# Side-chain replacements in a nanobody against a Giesbergeria PAP2 superfamily protein

Target, a PAP2 superfamily protein from Giesbergeria: MASHHRILAAATVAFTALSASALAQAGCITTGFTPTLPAPPADDWADAQRLKLMQELRTPERVAAIRAEEYDPTPKFWAAAGLQAKDHPELERQITVAQKEAEKITLILKDFYARKRPNTADSSLSTVVSVPWHASYPSGHATQSMLTAFVLGAAVPSAAPALKHLAIDVAHGREIAGLHYASDTQAGFELARQIWDALDAACKPKALPKYHIAEFERDALPQIFQP

Starting nanobody (both chains are numbered sequentially): QVQLQESGGGLVQPGGSLRLSCAASGDISAVQAQGWYRQSPGKQRELVATIGRRGGTDHVYSVKGRFTISRENAKNAWYLQMNSLKPEDTGVYYCHAGISIWVRSWGQGTQVTVSS

The predicted pose of the binder on its target:
């Protein structure tokens, strides 16, 4: 009779499986990942000189584009990939996860280095958008935009070059806007690469089937050749 | 969801002082930094001052030496002491809670008017 109490442990297996499922929700970044970035330059002078030259790129059209990218440029990346987020909920989730991992790491680094924004360090540098609350180094737009380009580029390899160019353009827009030094941008791109390499393969998308859209249009054409 | 309420705005003569207060409530555990922005007529909302998670402060150049941000974590409150006020400081002042790189929370704003 006492040995029948051990069979009740089989019902506990379902609860154990639920506990194991909760443990499987661990983060997407390799355990022990530590970014290997250079410290920001000890002296801002060279970066500031370059930034003064970048201010000459403030055409009305460029400034308007920069303002449109101020908060979240992700919709531009979906468009550059030729996709709509509503049609790809798993890919959207994978982008969100990657962006959240990048955000955590980037904000820690910003708080640690505490690099002052260009316009707080040099009164001759102006801005054309509002200055964010977080520190200058590394650039958050550079990190998150390049990482978003990597995720979407994995899903749509034919769009990867255009996505990378868009990420570079978004990041350089922040320099033109007076918010970031070039060294902030370069560190952001390198951080994005390191984060991408550290993402678990399960958190990265597989390439989407390349023939989906063309086959829908091709199927519509046979109606002309049928009775 | 973080709710923010500003107080302490008003009309003051050039050279005068004001102290703005921000009270935070709701899901305050998501807040990583506290700050103040302002919006002058016809201009975009601009950062005035911020306190980071580790207590470091930063102030925009035009207010350095005149404005001081501080906070009282036990009360979920932060403040902007504004001294030596100038007419160009006129605007609506918003307290701000930094949540993420993209996500922020704002108060409704308090008017500061500096005029003779």
């Amino acid at each position: 009779m006492a040995s029948h109490h051990r069979i009740l442990a089989a019902a506990t297996v379902a609860f154990t499986a639920l506990s194991a499922s909760a443990l499987a929700q661990a983060g997407c970044i390799t355990t022990g990942f530590t970014p290997t970035l250079p410290a920001p330059p000890a002296d801002d002078w060279a970066d500031a000189q370059r930034l003064k030259l970048m201010q000459e790129l403030r055409t009305p059209e460029r400034v308007a584009a920069i303002r449109a990218e101020e908060y979240d440029p992700t919709p531009k990346f979906w468009a550059a990939a030729g996709l709509q987020a509503k049609d790809h909920p798993e890919l959207e989730r994978q982008i969100t996860v990657a962006q959240k991992e990048a955000e955590k790491i980037t904000l820690i680094l910003k708080d640690f280095y505490a690099r002052k924004r260009p316009n707080t360090a040099d009164s001759s540098l102006s801005t054309v958008v509002s200055v964010p609350w977080h520190a200058s180094y590394p650039s958050g737009h550079a990190t998150q935009s390049m990482l978003t380009a990597f995720v979407l580029g994995a899903a749509v390899p034919s769009a990867a070059p255009a996505l990378k160019h868009l990420a570079i353009d978004v990041a350089h827009g922040r320099e033109i806007a007076g918010l970031h030094y070039a060294s902030d941008t370069q560190a952001g791109f390198e951080l994005a690469r390191q984060i991408w390499d550290a993402l678990d393969a399960a958190c990265k998308p597989k390439a989407l089937p390349k023939y989906h859209i063309a086959e829908f249009e091709r199927d519509a054409l046979p109606q002309i050749f049928q009775p | 969801q973080v709710q923010l309420q500003e107080s302490g705005g008003g009309l003051v003569q050039p050279g005068g002082s004001l102290r703005l207060s921000c009270a935070a409530s709701g899901d305050i555990s998501a807040v990583q930094a506290q700050g103040w922005y302002r919006q002058s007529p016809g201009k975009q909302r601009e950062l005035v001052a911020t306190i980071g998670r580790r207590g470091g402060t930063d102030h925009v150049y035009s207010v350095k030496g005149r404005f001081t941000i501080s906070r009282e974590n036990a009360k979920n409150a932060w403040y902007l002491q504004m001294n030596s006020l100038k007419p160009e400081d006129t605007g609506v002042y918003y307290c701000h809670a930094g949540i993420s790189i993209w996500v922020r929370s704002w108060g409704q704003g308090t008017q500061v008017t500096v005029s003779s």

All structures and binding outcomes here are computed predictions, and none comes from an experiment.

## T50D and S100Y

Q: The binder's T50 (CDR2) grazes target W133, and the backbone of its S100 (CDR3) hydrogen-bonds to that tryptophan. With T50D and S100Y, is binding tightened or loosened?

A: Loosened, by the look of the prediction, and no reliable pose emerges. A charge or a bulky ring may fit poorly beside W133. The starting design remains the baseline.

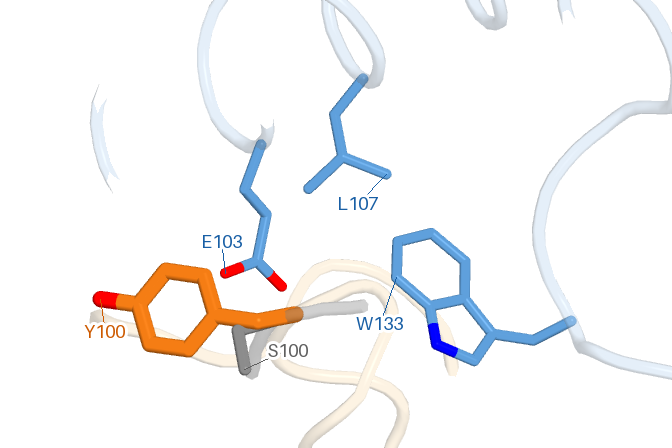
S100Y near target E103, L107 and W133, with the old side chain gray, the new one orange and target residues blue. Dashes in these pictures mark polar contacts in a single prediction; the text goes by what most predictions agree on, which may be fewer bonds.

## G98Y and S100L

Q: In CDR3, G98 lightly touches target W133, next to the backbone bond from S100. Suppose G98Y and S100L were introduced. What would happen to binding?

A: It is predicted to weaken greatly, and the mutant cannot be placed with confidence. Both replacements add bulk where room may be scarce, so either could be responsible.

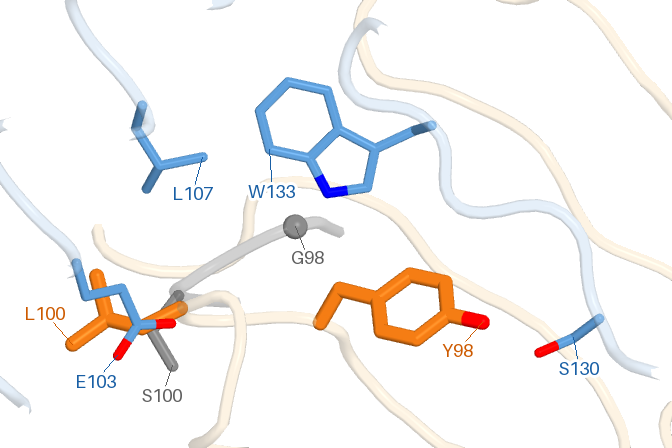
G98Y and S100L with target E103, L107, S130 and W133.

## R53S and R104W

Q: R53 (CDR2) brushes target D111, while R104 (CDR3) brushes target Y71, P132 and W133. Does the R53S/R104W mutant gain or lose affinity?

A: It loses predicted affinity, and its pose is uncertain. Removing positive charge near the acidic D111 may contribute, though the replacements are not tested separately.

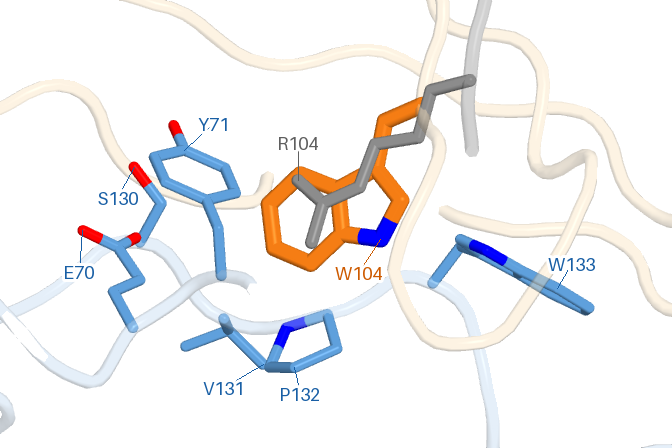
R104W with target E70, Y71, W133 and neighboring residues.

## V103D

Q: The binder's V103, in CDR3, has no steady contact with the target. Does V103D tighten binding or loosen it?

A: It tightens it in the model. The aspartate just reaches target W133, and the binder's T50 now packs against that ring, perhaps because the binder settles more closely around it. This mutant becomes the baseline.

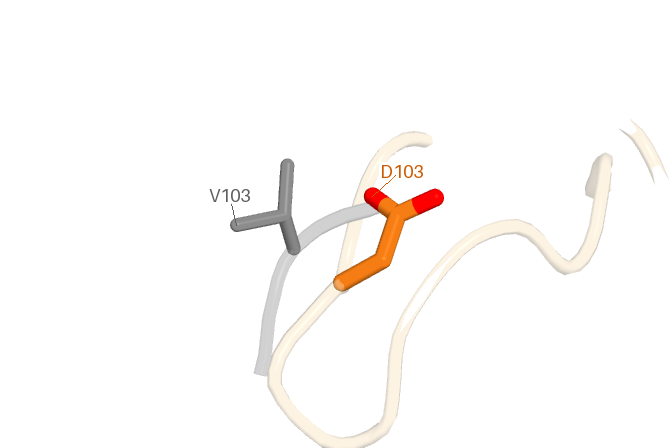
V103D, with no target residue close enough to draw.

## I101L and W102D

Q: In CDR3, I101 packs against target E103, T106, L107 and H134, and its backbone hydrogen-bonds to E103 and H134. W102 lies against target Y71, D72, P73, H141 and Q144. What would I101L and W102D do to binding?

A: It would likely improve, by prediction. L101 keeps the backbone bonds and trades target T106 for K110 and Q144, while D102 packs only on Y71. Leucine's different branching may suit this site, and the tryptophan's broad contact appears dispensable. Both replacements join the baseline, with the credit undivided.

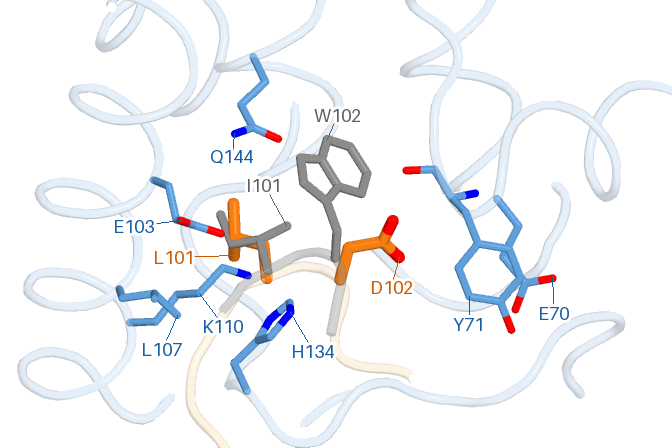
I101L and W102D with target Y71, E103, L107, K110, H134 and Q144.

## I99F and S100G

Q: I99 (CDR3) grazes target L107 and W133, and S100 has its backbone bond to W133. Is affinity gained or lost with I99F and S100G?

A: Lost, according to the prediction. F99 makes the same faint contacts and G100 keeps the bond, so the contacts do not explain the decline. Glycine may make the loop too flexible.

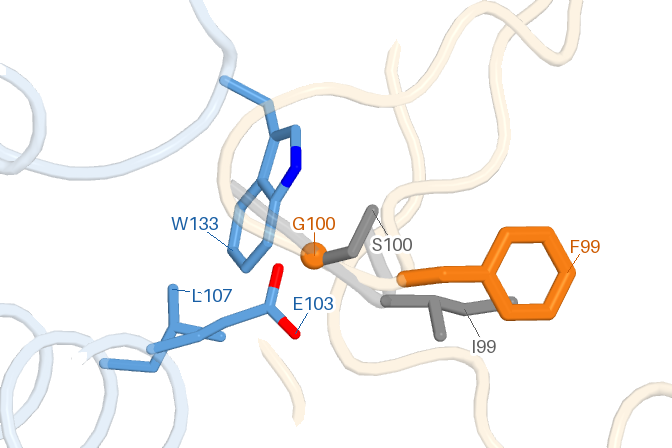
I99F and S100G with target E103, L107 and W133.

## A30S

Q: A30, in CDR1, makes no lasting contact with the target. With A30S, is binding tightened or loosened?

A: Seemingly neither, as modelled. The serine also stays clear of the target, which probably leaves its hydroxyl nothing to add. The baseline keeps alanine.

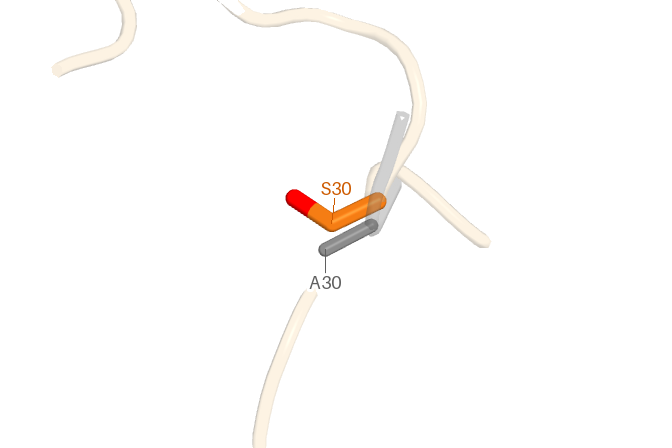
A30S, with no target residue near enough to show.

## R53Y and L101N

Q: R53 lightly touches target D111. L101 packs among target E103, L107, K110, H134 and Q144, with backbone bonds to E103 and H134. Suppose R53Y and L101N were introduced. How would binding respond?

A: It is expected to weaken sharply, and no dependable pose is found. Polar asparagine may be a poor substitute for leucine's hydrophobic packing, but losing the arginine could also matter.

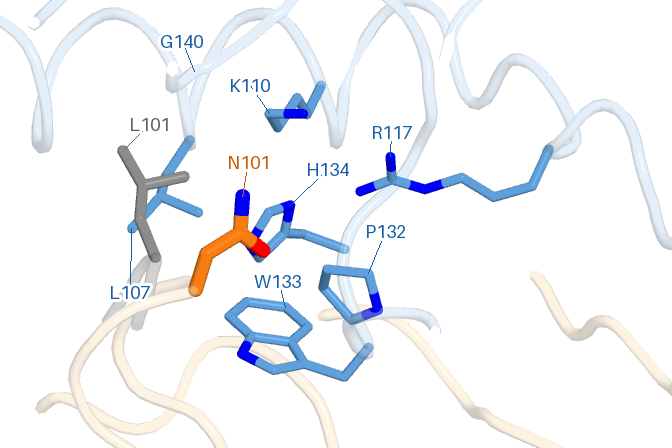
L101N, laid onto the baseline's pose, with target L107, K110, W133 and H134.

## G98P

Q: G98 makes only glancing contact with target W133. Does the G98P mutant gain or lose affinity?

A: It loses affinity in the prediction. Proline does pack on W133, but the binder's R54 (CDR2) loses a hydrogen bond to the backbone of target D111. Anything larger than glycine here may nudge the binder out of position.

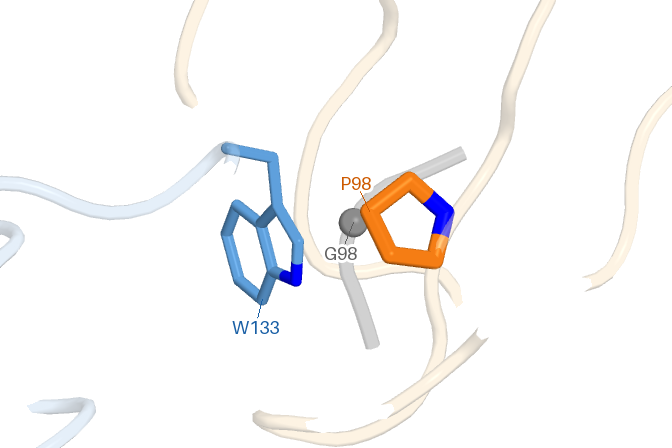
G98P beside target W133.

## D58S

Q: D58 (CDR2) packs against target K116 and T120, and forms a salt bridge with K116 in the starting design. Is binding tightened or loosened by D58S?

A: Loosened greatly, by the look of the model, which gives no trustworthy pose. In this baseline, the binder may depend on the aspartate's attraction to the lysine.

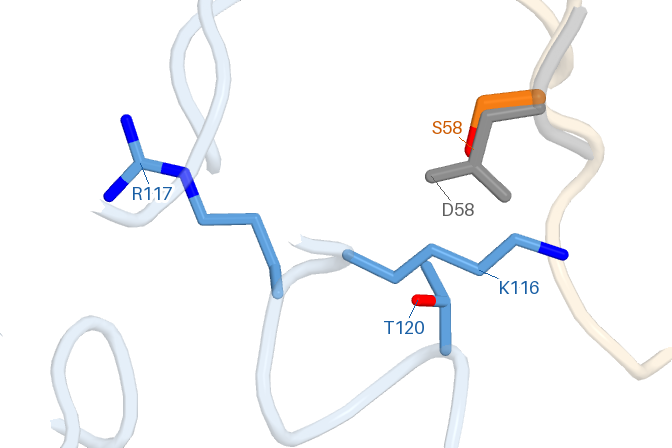
D58S, laid onto the baseline's pose, with target K116, R117 and T120.

## A33G and D58S

Q: A33 (CDR1) packs on target W133, and D58 rests against target K116 and T120. What would happen if A33G and D58S were introduced together?

A: Predicted binding improves. G33 and S58 only skim those same partners. The binder's R53 gains a backbone hydrogen bond to target D111 and its Y61 packs on target T120, while R54 loses its bond to the D111 backbone.

Since D58S alone fares so poorly, A33G makes the difference in this pairing. Removing a methyl group beside W133 may let the binder reseat so that the aspartate is no longer needed. Both replacements enter the baseline.

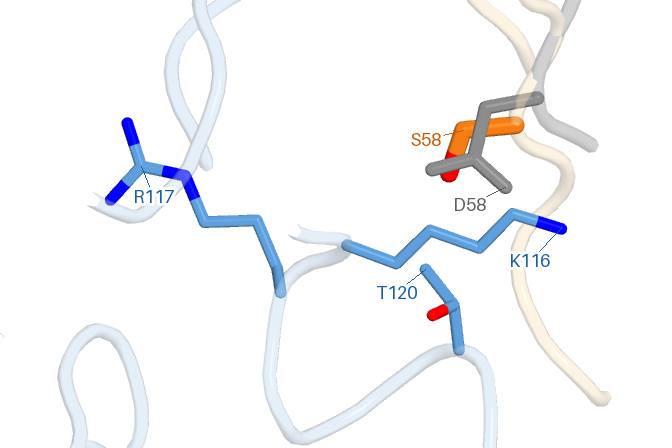
D58S with target K116, R117 and T120.

## G52L

Q: G52, in CDR2, barely reaches target D111. Does G52L gain or lose affinity?

A: It gains predicted affinity. Leucine packs against target D111, A114 and W133, apparently filling a space that glycine leaves empty. The binder's T50 also gains a hydrogen bond to the W133 backbone, and S58 packs on target K116. This mutant is the new baseline.

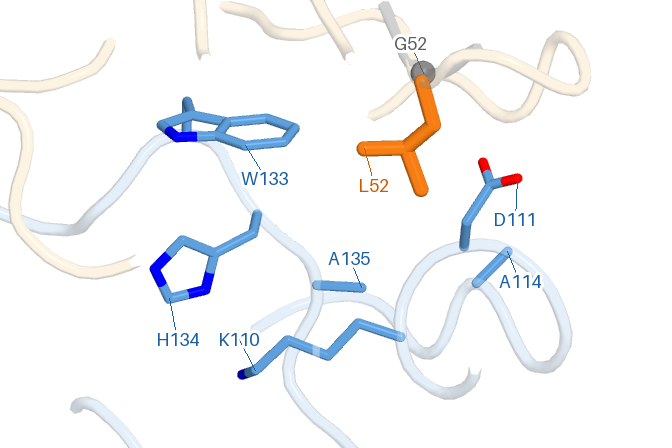
G52L with target D111, A114, W133 and neighboring residues.

## D102S

Q: The binder's D102 packs on target Y71. With D102S, is binding tightened or loosened?

A: Neither, as far as the prediction shows. Serine only brushes target Y71 and E103, suggesting that neither the charge nor close packing matters much here. The baseline keeps D102.

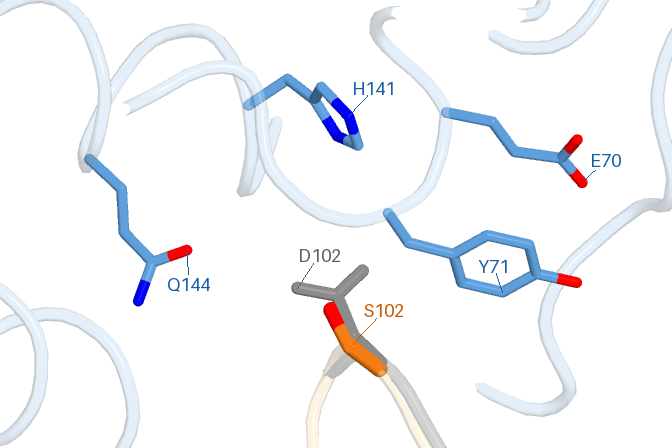
D102S with target E70, Y71, H141 and Q144.

## G33N and T50G

Q: G33 skims target W133, while T50 packs on its ring and hydrogen-bonds to its backbone. Suppose G33N and T50G were introduced. What would become of binding?

A: It would probably weaken greatly, and no confident pose is computed. Glycine cannot supply threonine's hydroxyl or packing, and asparagine may crowd W133. Either could account for the loss.

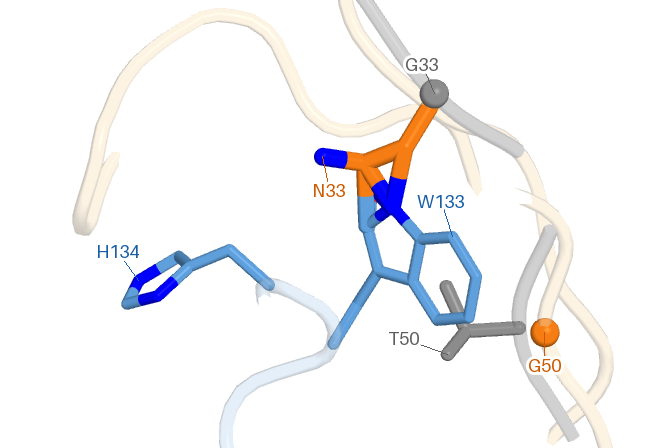
G33N and T50G with target W133 and H134.

## R53G and I99V

Q: The backbone of R53 hydrogen-bonds to target D111, and I99 grazes target L107 and W133. Does the R53G/I99V mutant gain or lose affinity?

A: It loses a great deal of predicted affinity. The pose shifts, and neither new residue keeps a steady contact. The binder's Q32 comes off target W133 and its S58 off target K116. Glycine may loosen CDR2, though the shorter valine could share the blame.

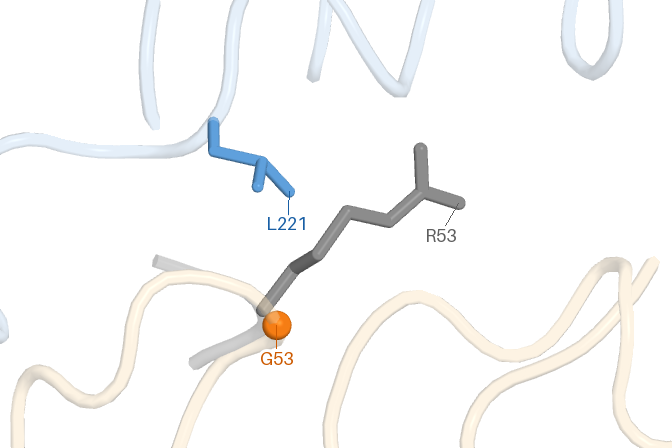
R53G, with the baseline binder laid onto the new pose, and target L221.

## What the target wants

The best design carries A33G, G52L, D58S, I101L, W102D and V103D. It is predicted to bind far better than the starting nanobody, with a confidently modelled interface.

Final sequence: QVQLQESGGGLVQPGGSLRLSCAASGDISAVQGQGWYRQSPGKQRELVATILRRGGTSHVYSVKGRFTISRENAKNAWYLQMNSLKPEDTGVYYCHAGISLDDRSWGQGTQVTVSS

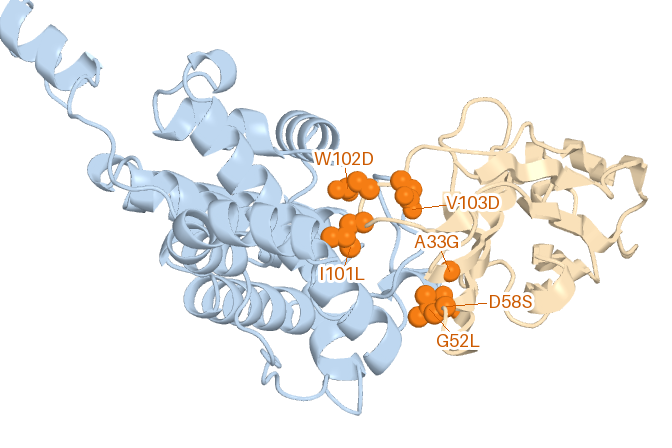
The final complex, with the target pale blue, the binder pale orange and the side chains that differ from the start as orange spheres.

The predictions favor a close fit around target W133. The binder's Q32, L47, T50, L52 and H96 pack against it, while Y37, T50, D103 and the S100 backbone supply hydrogen bonds. Nearby, they favor glycine at binder positions 33 and 98, serine at 100, threonine at 50 and a hydrophobic leucine at 52.

On the target's helix, binder L101 provides hydrophobic packing against E103, L107 and K110, and the backbones of binder R53 and R54 bond to D111. Framework Y61 lies along target T120 to S123. A small polar residue suffices at binder position 102, and serine at 58 is favored only alongside G33.

The predictions argue against added bulk at binder positions 98 to 100, and against replacing R53 or T50 or making 101 polar. Most of these warnings come from paired replacements, so the blame on any one residue remains an inference.